A binder at this site on the CZB domain-containing protein from Sulfurimonas had to satisfy acids and lysines lying close together, across helices and an adjoining loop, while covering the small nonpolar patches between them. A ranked series of antibody Fv variants was compared on this surface. All structures and binding outcomes described here came from computational prediction, and none was measured.

Target sequence: MGIQNRLFTTLVKVDHILFKSNAYSTVLNEDASKEFPDHKHCRMGQWYLGIGQERFGNTTAFKKMDAPHATVHDSVAKNMVFVKEHSVLKADHPKIIVENFKKMEDASMELFKDLDRMIKEYDETR

Starting Fv: VH: QVQLVQSGAEVKKPGASVKVSCKAFGYTSTNSDIHWVRQAPGQGLEWVGWILIDNSNTNYAQKFQGRVTMTRDTSISTAYMELSRLRSDDTAVYYCARQRAGYLYEIIWGQGTMVTVSS VL: DIQMTQSPSSVSASVGDRVTIACRASESVNDRLNWYQQRPGKAPQLLIYAADNLQSGVPSRFSGSGSGTDFTLTINSLQPEDFATYYCQQYLDDAYTFGGGTKLEIK

Computed backbone of the complex, before any changes:
């Protein structure tokens, strides 16, 4: 009931904390072998397109969370271009990388707020 | 080095169905999305839908809901789009496009399949 | 669905000119916007992804800008091979809609 929903949203938050940590590490180490999924293919993304939609699709927060979720993944994907090209330190790329990570963190905060709002909205309609 | 090859041109009568295939050659992964986009003669690009290859989840443009079905067969690296209850304004070139998940810049287009609907 | 409006629908220009094409979304798409070039009889080709990121192999005379609802594609010093049709595409929501296109013609 309420505990299982809260445990799942906590799991999703932890997934994205680990995702971000791996992204920072990959850029610092210039590890071109690393792969990062887009937001539709991570655990949250598969939940969002499936059971999440069935259970929470009527909440405003559920609809709103997809954009920040996508931005977290997209920001990492943009920085991975520089890693794959071996160009992390070239030209103005370090500045762009920092800006993309800032966008990632802002979107991550918004995503986590939307997850919490979703649970609150759902609980209030019971 | 990835290449998408689509099935050949089709001529259909109104009310029929068409199934267009899109086969991937080269380095492909199950972590890909296949989009279908059409273009009527002299007109712009129109998104039909996507299918996620790893789990076959689909999303269709609203105007095609109920008439389009997208499927895939990972054993032969092939995606399909089937459009039913064809009408003359479905005459178009149908493209498949592969987006590798997590790679914003990596999109590969098929050559297109002309579907002509005429009585 | 998010509607994409391109302007102008066509433009006449000369080799060497600077051309700007606009794309407006009916609601914010953040930076989830692509630009495509399509030559007659060919599949579209990605020029710019995520609003302002140039695809590998695309000449530097192409650039993209904007975020939210208003986006532009700029072509500096137009070349003969640039006469084509250009499309914007949003991919924020599930519908992945295209703009109506802008045909770039020789003056």
């Amino acid at each position: 009931m309420g505990i299982q929903n809260r445990l799942f949203t906590t799991l999703v938050k932890v997934d994205h904390i680990l995702f971000k940590s791996n992204a920072y590490s990959t850029v610092l180490n210039e590890d071109a072998s690393k792969e990062f999924p887009d937001h539709k293919h991570c655990r949250m993304g598969q939940w969002y397109l499936g059971i999440g939609q069935e259970r929470f699709g009527n909440t405003t927060a559920f609809k709103k969370m997809d954009a920040p979720h996508a931005t977290v993944h997209d920001s990492v994907a943009k920085n991975m271009v520089f890693v794959k090209e071996h160009s992390v330190l070239k030209a103005d790329h370090p500045k762009i990388i920092v800006e993309n990570f800032k966008k990632m963190e802002d979107a991550s905060m918004e995503l986590f707020k939307d997850l919490d709002r979703m649970i609150k909205e759902y609980d209030e309609t019971r | 080095q990835v290449q998408l090859v689509q099935s050949g041109a089709e001529v259909k009568k109104p009310g029929a169905s068409v199934k267009v295939s899109c086969k991937a050659f080269g380095y492909t992964s199950t972590n890909s999305d296949i989009h279908w986009v059409r273009q009527a003669p002299g007109q712009g690009l129109e998104w039909v839908g996507w299918i996620l290859i790893d789990n076959s989840n689909t999303n269709y443009a609203q105007k095609f809901q109920g008439r389009v079905t997208m499927t895939r067969d990972t054993s032969i690296s092939t995606a399909y789009m089937e459009l039913s209850r064809l009408r003359s304004d479905d005459t178009a070139v149908y493209y498949c496009a592969r987006q590798r998940a997590g790679y914003l810049y990596e999109i590969i287009w098929g050559q297109g399949t002309m579907v002509t609907v005429s009585s | 669905d998010i509607q994409m409006t391109q302007s102008p629908s066509s433009v006449s220009a000369s080799v060497g000119d600077r051309v700007t094409i606009a794309c407006r979304a009916s609601e914010s798409v953040n930076d989830r916007l692509n630009w495509y070039q399509q030559r007659p009889g060919k599949a579209p080709q990605l020029l710019i992804y995520a609003a302002d990121n140039l695809q590998s192999g695309v000449p530097s005379r192409f650039s993209g800008s904007g975020s939210g609802t208003d986006f532009t594609l700029t072509i500096n010093s137009l070349q003969p091979e640039d006469f084509a049709t250009y499309y914007c595409q949003q991919y924020l929501d599930d519908a992945y809609t295209f703009g109506g296109g802008t045909k770039l013609e020789i003056k």

Residues were numbered sequentially along each chain, not by an antibody scheme. Each candidate was built from the best design so far and compared with it.

The first candidate, heavy-chain p.Asn55His + light-chain p.Arg32Asn, underperformed the starting design by a wide margin in silico. Asn55 in CDR-H2 had only grazed target Gln46, whereas Arg32 in CDR-L1 had rested against target Ala70 and formed a salt bridge with Asp74. The variant could not be placed reliably on the target. Loss of the charge pair was a plausible cause, although the edits were not separated.

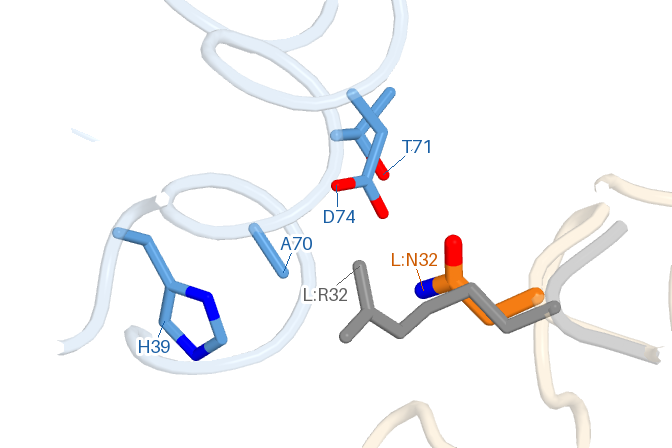
Light-chain p.Arg32Asn is shown with the old side chain in gray, the new one in orange, and target His39, Ala70, Thr71 and Asp74 in blue. Each close-up shows one of several predicted models, with close polar atoms joined by dashes; the discussion ignores those that don't recur across predictions.

Heavy-chain p.Gly102Arg + light-chain p.Asn30Lys was predicted to be very harmful. Gly102 in CDR-H3 had skimmed target Phe36, Pro37, Asp38 and Ala77, and Asn30 in CDR-L1 had brushed target Ala67 and Thr71. No dependable complex emerged. A long arginine may have lacked room where glycine had sat, but the lysine could also have contributed.

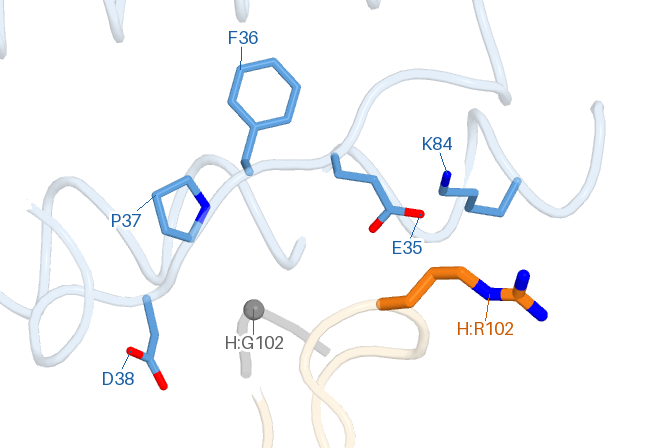
Heavy-chain p.Gly102Arg is overlaid on the earlier design's pose, near target Glu35, Phe36, Pro37 and Asp38.

With heavy-chain p.Asp33Thr + p.Tyr103Gln, the Fv was expected to be a weaker binder. Asp33 in CDR-H1, although near the like-charged target Asp38, had made a salt bridge to target Lys40 and a hydrogen bond to His41. Tyr103 in CDR-H3 had packed against and hydrogen-bonded to target Glu35 and Lys84. The new contacts were uncertain, but giving up both a charge and an aromatic ring probably outweighed any relief of repulsion.

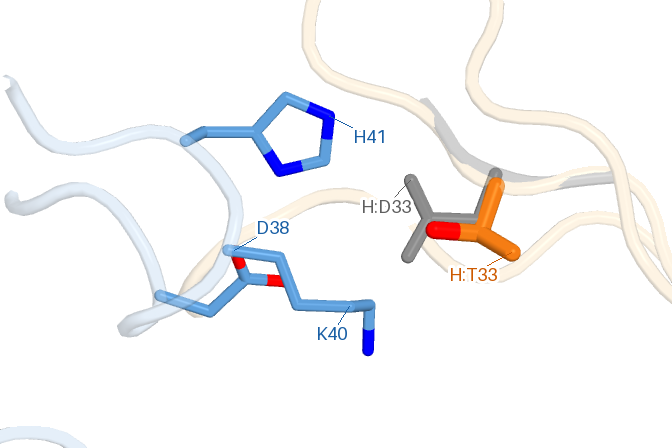
Heavy-chain p.Asp33Thr is shown beside target Asp38, Lys40 and His41.

Heavy-chain p.Asn31Arg outperformed the starting design in silico and was carried forward. At this CDR-H1 position, asparagine had made glancing contact with target His41, and arginine also reached Pro37, just as lightly. So small a difference did not clearly explain the gain. A positive charge may have suited the neighboring acidic target loop, which carried Glu35 and Asp38.

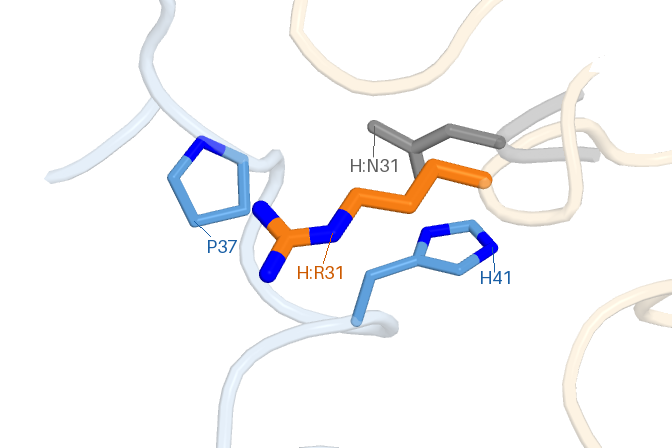
Heavy-chain p.Asn31Arg is drawn with target Pro37 and His41.

Heavy-chain p.Ala101Ser was predicted to be helpful and joined the best design so far. Alanine in CDR-H3 had lain against target His41. Serine kept that contact and added hydrogen bonding to the backbone and side chain of target Asp38. Its hydroxyl apparently satisfied polar groups on the loop while adding very little bulk.

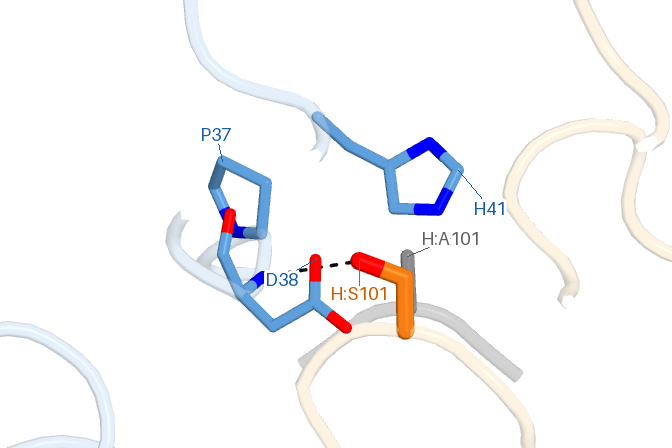
Heavy-chain p.Ala101Ser appears alongside target Pro37, Asp38 and His41.

The candidate bearing heavy-chain p.Leu104Phe + light-chain p.Asp94Leu underperformed in silico and was set aside. In CDR-H3, phenylalanine preserved the packing of Leu104 against target Asp74 and Ala77 but lost that against Lys78. In CDR-L3, leucine removed a negative charge near target Asp66 and met target Lys40 and Tyr48, while heavy-chain Asn57 gained contact with target Leu49. A poorer fit of the aromatic ring might have outweighed these apparent gains, though neither edit was isolated.

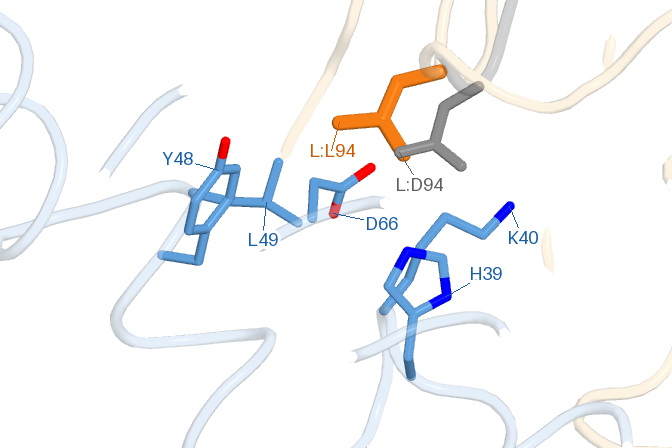
Light-chain p.Asp94Leu is shown among target Lys40, Tyr48, Leu49 and Asp66.

A much weaker binder was expected from heavy-chain p.Gly102Asn + p.Leu104Trp. Both edits enlarged CDR-H3 residues, replacing the glycine beside the target loop and the leucine seated on target Asp74, Ala77 and Lys78. The variant had no trustworthy modelled arrangement. Crowding would fit this result and the earlier enlargements at both positions, but each of those had also accompanied another edit.

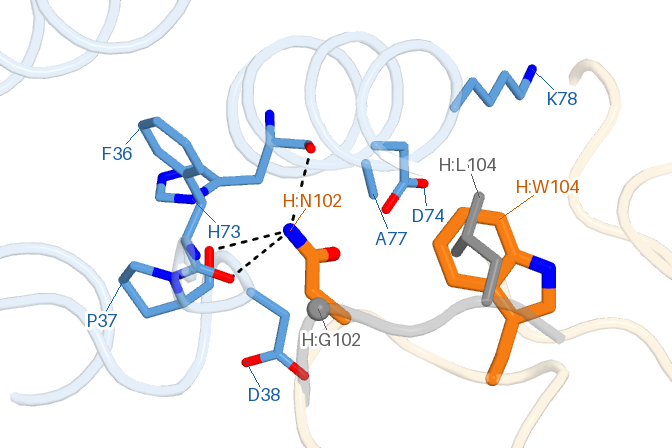
Heavy-chain p.Gly102Asn + p.Leu104Trp is drawn with target Phe36, Pro37, Asp38, Asp74, Ala77 and Lys78.

Heavy-chain p.Asn55Ser + light-chain p.Leu92His outperformed the best design so far in silico, and both edits were kept. Asn55 had by this stage formed a hydrogen bond with target Gln46, which the shorter serine retained. In CDR-L3, Leu92 had packed against target Ala67, whereas histidine only brushed Asp66 and Ala67. Heavy-chain Tyr103 also lost its hydrogen bond to target Glu35, and heavy-chain Leu104 its contact with target Asp74. The contacts did not explain the improvement, and neither edit could be credited alone.

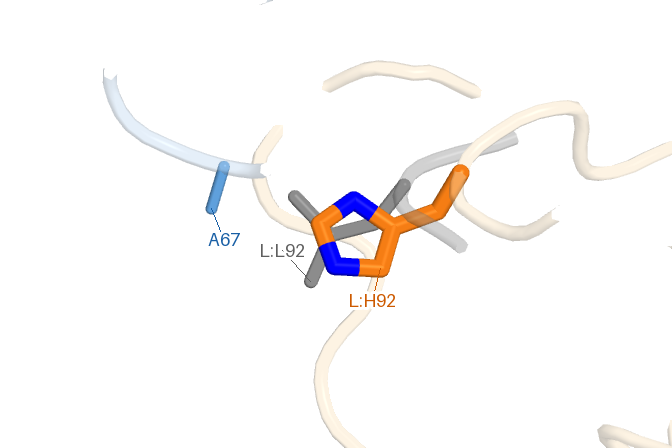
Light-chain p.Leu92His is shown next to target Ala67.

Light-chain p.Arg32Tyr was predicted to be strongly harmful. Tyrosine hydrogen-bonded to the backbone and side chain of target Thr71, but gave up arginine's packing on Ala70 and salt bridge to Asp74. Elsewhere, heavy-chain Tyr103 regained its bond to target Glu35, heavy-chain Asn57 met target Leu49, and light-chain Asp31 no longer lay near the like charge of target Asp74. These changes apparently could not compensate for the missing arginine.

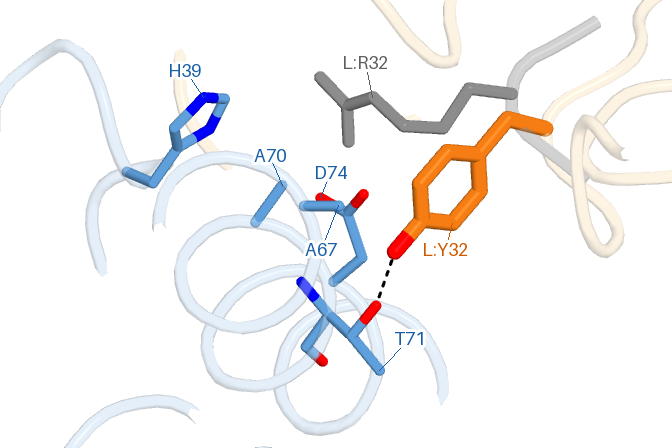
Light-chain p.Arg32Tyr appears with target Ala70, Thr71 and Asp74.

In silico, light-chain p.Arg32Lys + p.Ala50Gln underperformed by a large margin. Lysine kept the positive charge and the contact with target Ala70, yet bonded to Thr71 instead of pairing with Asp74. Glutamine in CDR-L2 packed against target Lys78, which alanine had scarcely reached, while heavy-chain Leu104 lost its contact with that residue. Either the shorter reach of lysine or competition for Lys78 could have mattered.

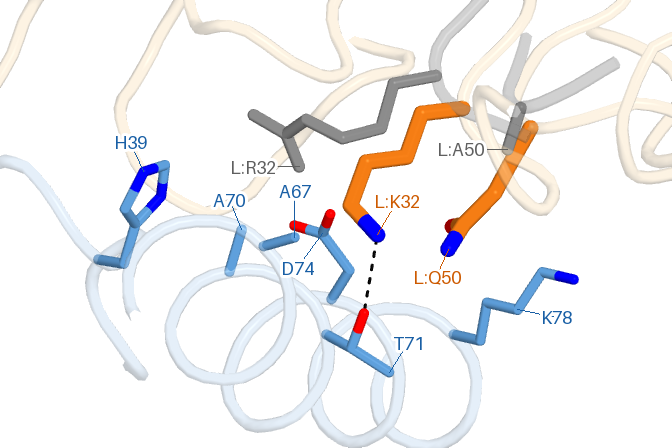
Light-chain p.Arg32Lys + p.Ala50Gln is shown with target Ala70, Thr71, Asp74 and Lys78.

The light-chain p.Arg32Leu candidate was expected to be a far weaker binder. Leucine lay against target Asp74 with no charge to offer its carboxylate, and the contact with Ala70 disappeared. Heavy-chain Tyr103 also lost its hydrogen bond to target Lys84, although heavy-chain Asn57 reached target Leu49. Nonpolar contact seemed a poor substitute for the salt bridge.

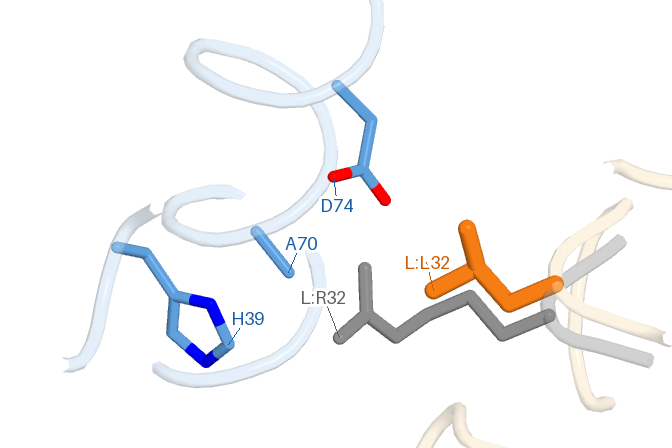
Light-chain p.Arg32Leu is drawn beside target His39, Ala70 and Asp74.

Light-chain p.His92Phe was predicted to be harmless but of no clear benefit, so histidine stayed. Phenylalanine restored packing against target Ala67, which histidine had touched only lightly. Together with the earlier replacement of leucine, this suggested that close contact with Ala67 contributed little.

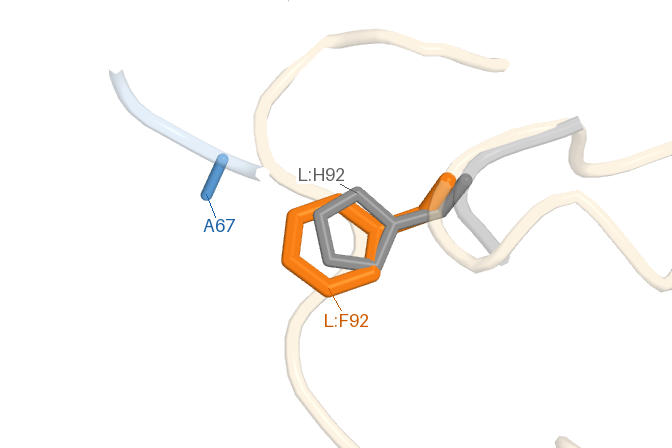
Light-chain p.His92Phe appears next to target Ala67.

Heavy-chain p.Tyr105Phe + light-chain p.Arg32Lys greatly underperformed in silico. The CDR-H3 ring rested on target Val81 with or without its hydroxyl. Lysine, however, merely skirted target Ala70, Thr71 and Asp74 and formed no salt bridge, and heavy-chain Trp50 lost contact with target Leu49. The lysine was the likelier cause, given the other results at that position, although it was never tested alone.

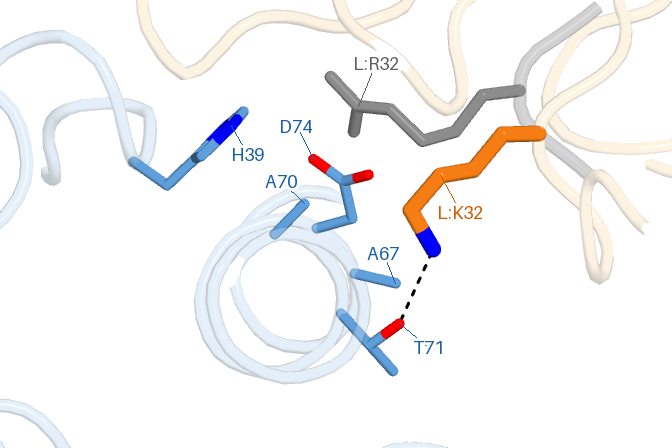
Light-chain p.Arg32Lys is shown near target Ala70, Thr71 and Asp74.

Heavy-chain p.Ser101Asn was predicted to be harmful and was not kept. Asparagine retained the contact with target His41 and the bond to the Asp38 backbone, and added packing against Pro37. It lost the bond to the Asp38 side chain, however, and heavy-chain Ser55 lost its bond to target Gln46. The larger amide probably matched the loop's geometry less well than a compact hydroxyl.

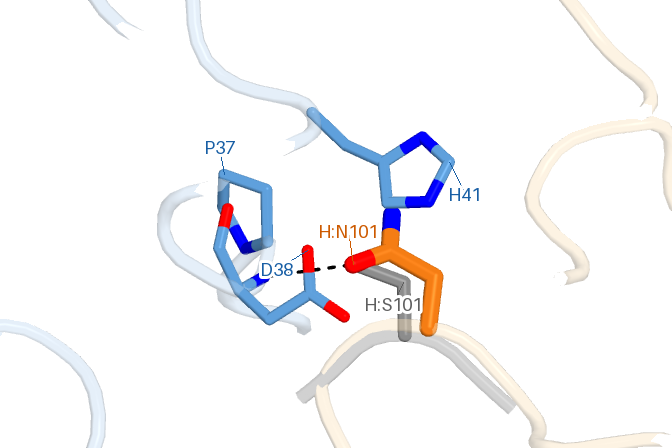
Heavy-chain p.Ser101Asn is drawn with target Pro37, Asp38 and His41.

The best design overall carried heavy-chain p.Asn31Arg + p.Asn55Ser + p.Ala101Ser + light-chain p.Leu92His. It far outperformed the starting Fv in silico, and its interface was modelled with confidence.

Final Fv: VH: QVQLVQSGAEVKKPGASVKVSCKAFGYTSTRSDIHWVRQAPGQGLEWVGWILIDSSNTNYAQKFQGRVTMTRDTSISTAYMELSRLRSDDTAVYYCARQRSGYLYEIIWGQGTMVTVSS VL: DIQMTQSPSSVSASVGDRVTIACRASESVNDRLNWYQQRPGKAPQLLIYAADNLQSGVPSRFSGSGSGTDFTLTINSLQPEDFATYYCQQYHDDAYTFGGGTKLEIK

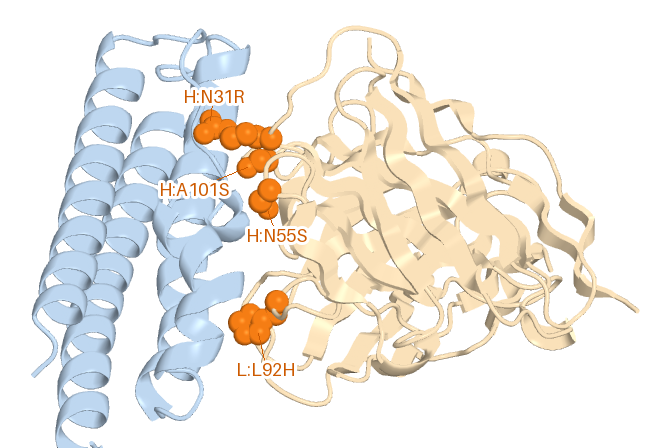
The whole final complex is shown with the target in pale blue, the binder in pale orange, and side chains that differ from the start as orange spheres.

Taken together, the predictions favored arginine at light-chain position 32, lying on target Ala70 and paired with Asp74, since every candidate that replaced it fared far worse. Facing the target loop, they favored a small hydroxyl at heavy-chain position 101 for Asp38 and arginine at heavy-chain position 31, which rested on Pro37 in the final model. Heavy-chain Ser55 and light-chain His92 were favored as a pair, with phenylalanine tolerated at the latter position.

The rest of the modelled interface combined charge pairing with packing. Heavy-chain Arg100 paired with target Glu35, light-chain Asp31 paired with target Lys78, and heavy-chain Asp33 and Asp54 hydrogen-bonded to target His41. Heavy-chain Trp50 and Leu52 together covered target Lys40, His41 and Leu49. In CDR-H3, Tyr103 lay against target Glu35 and Lys84, Leu104 against target Ala77 and Lys78, and Tyr105 against target Val81. On the less certain evidence of paired edits, the predictions discouraged enlarging heavy-chain Gly102 or Leu104, or replacing heavy-chain Asp33 and Tyr103 together. Most clearly, they disfavored trading the salt bridge to target Asp74 for a neutral hydrogen bond or nonpolar contact.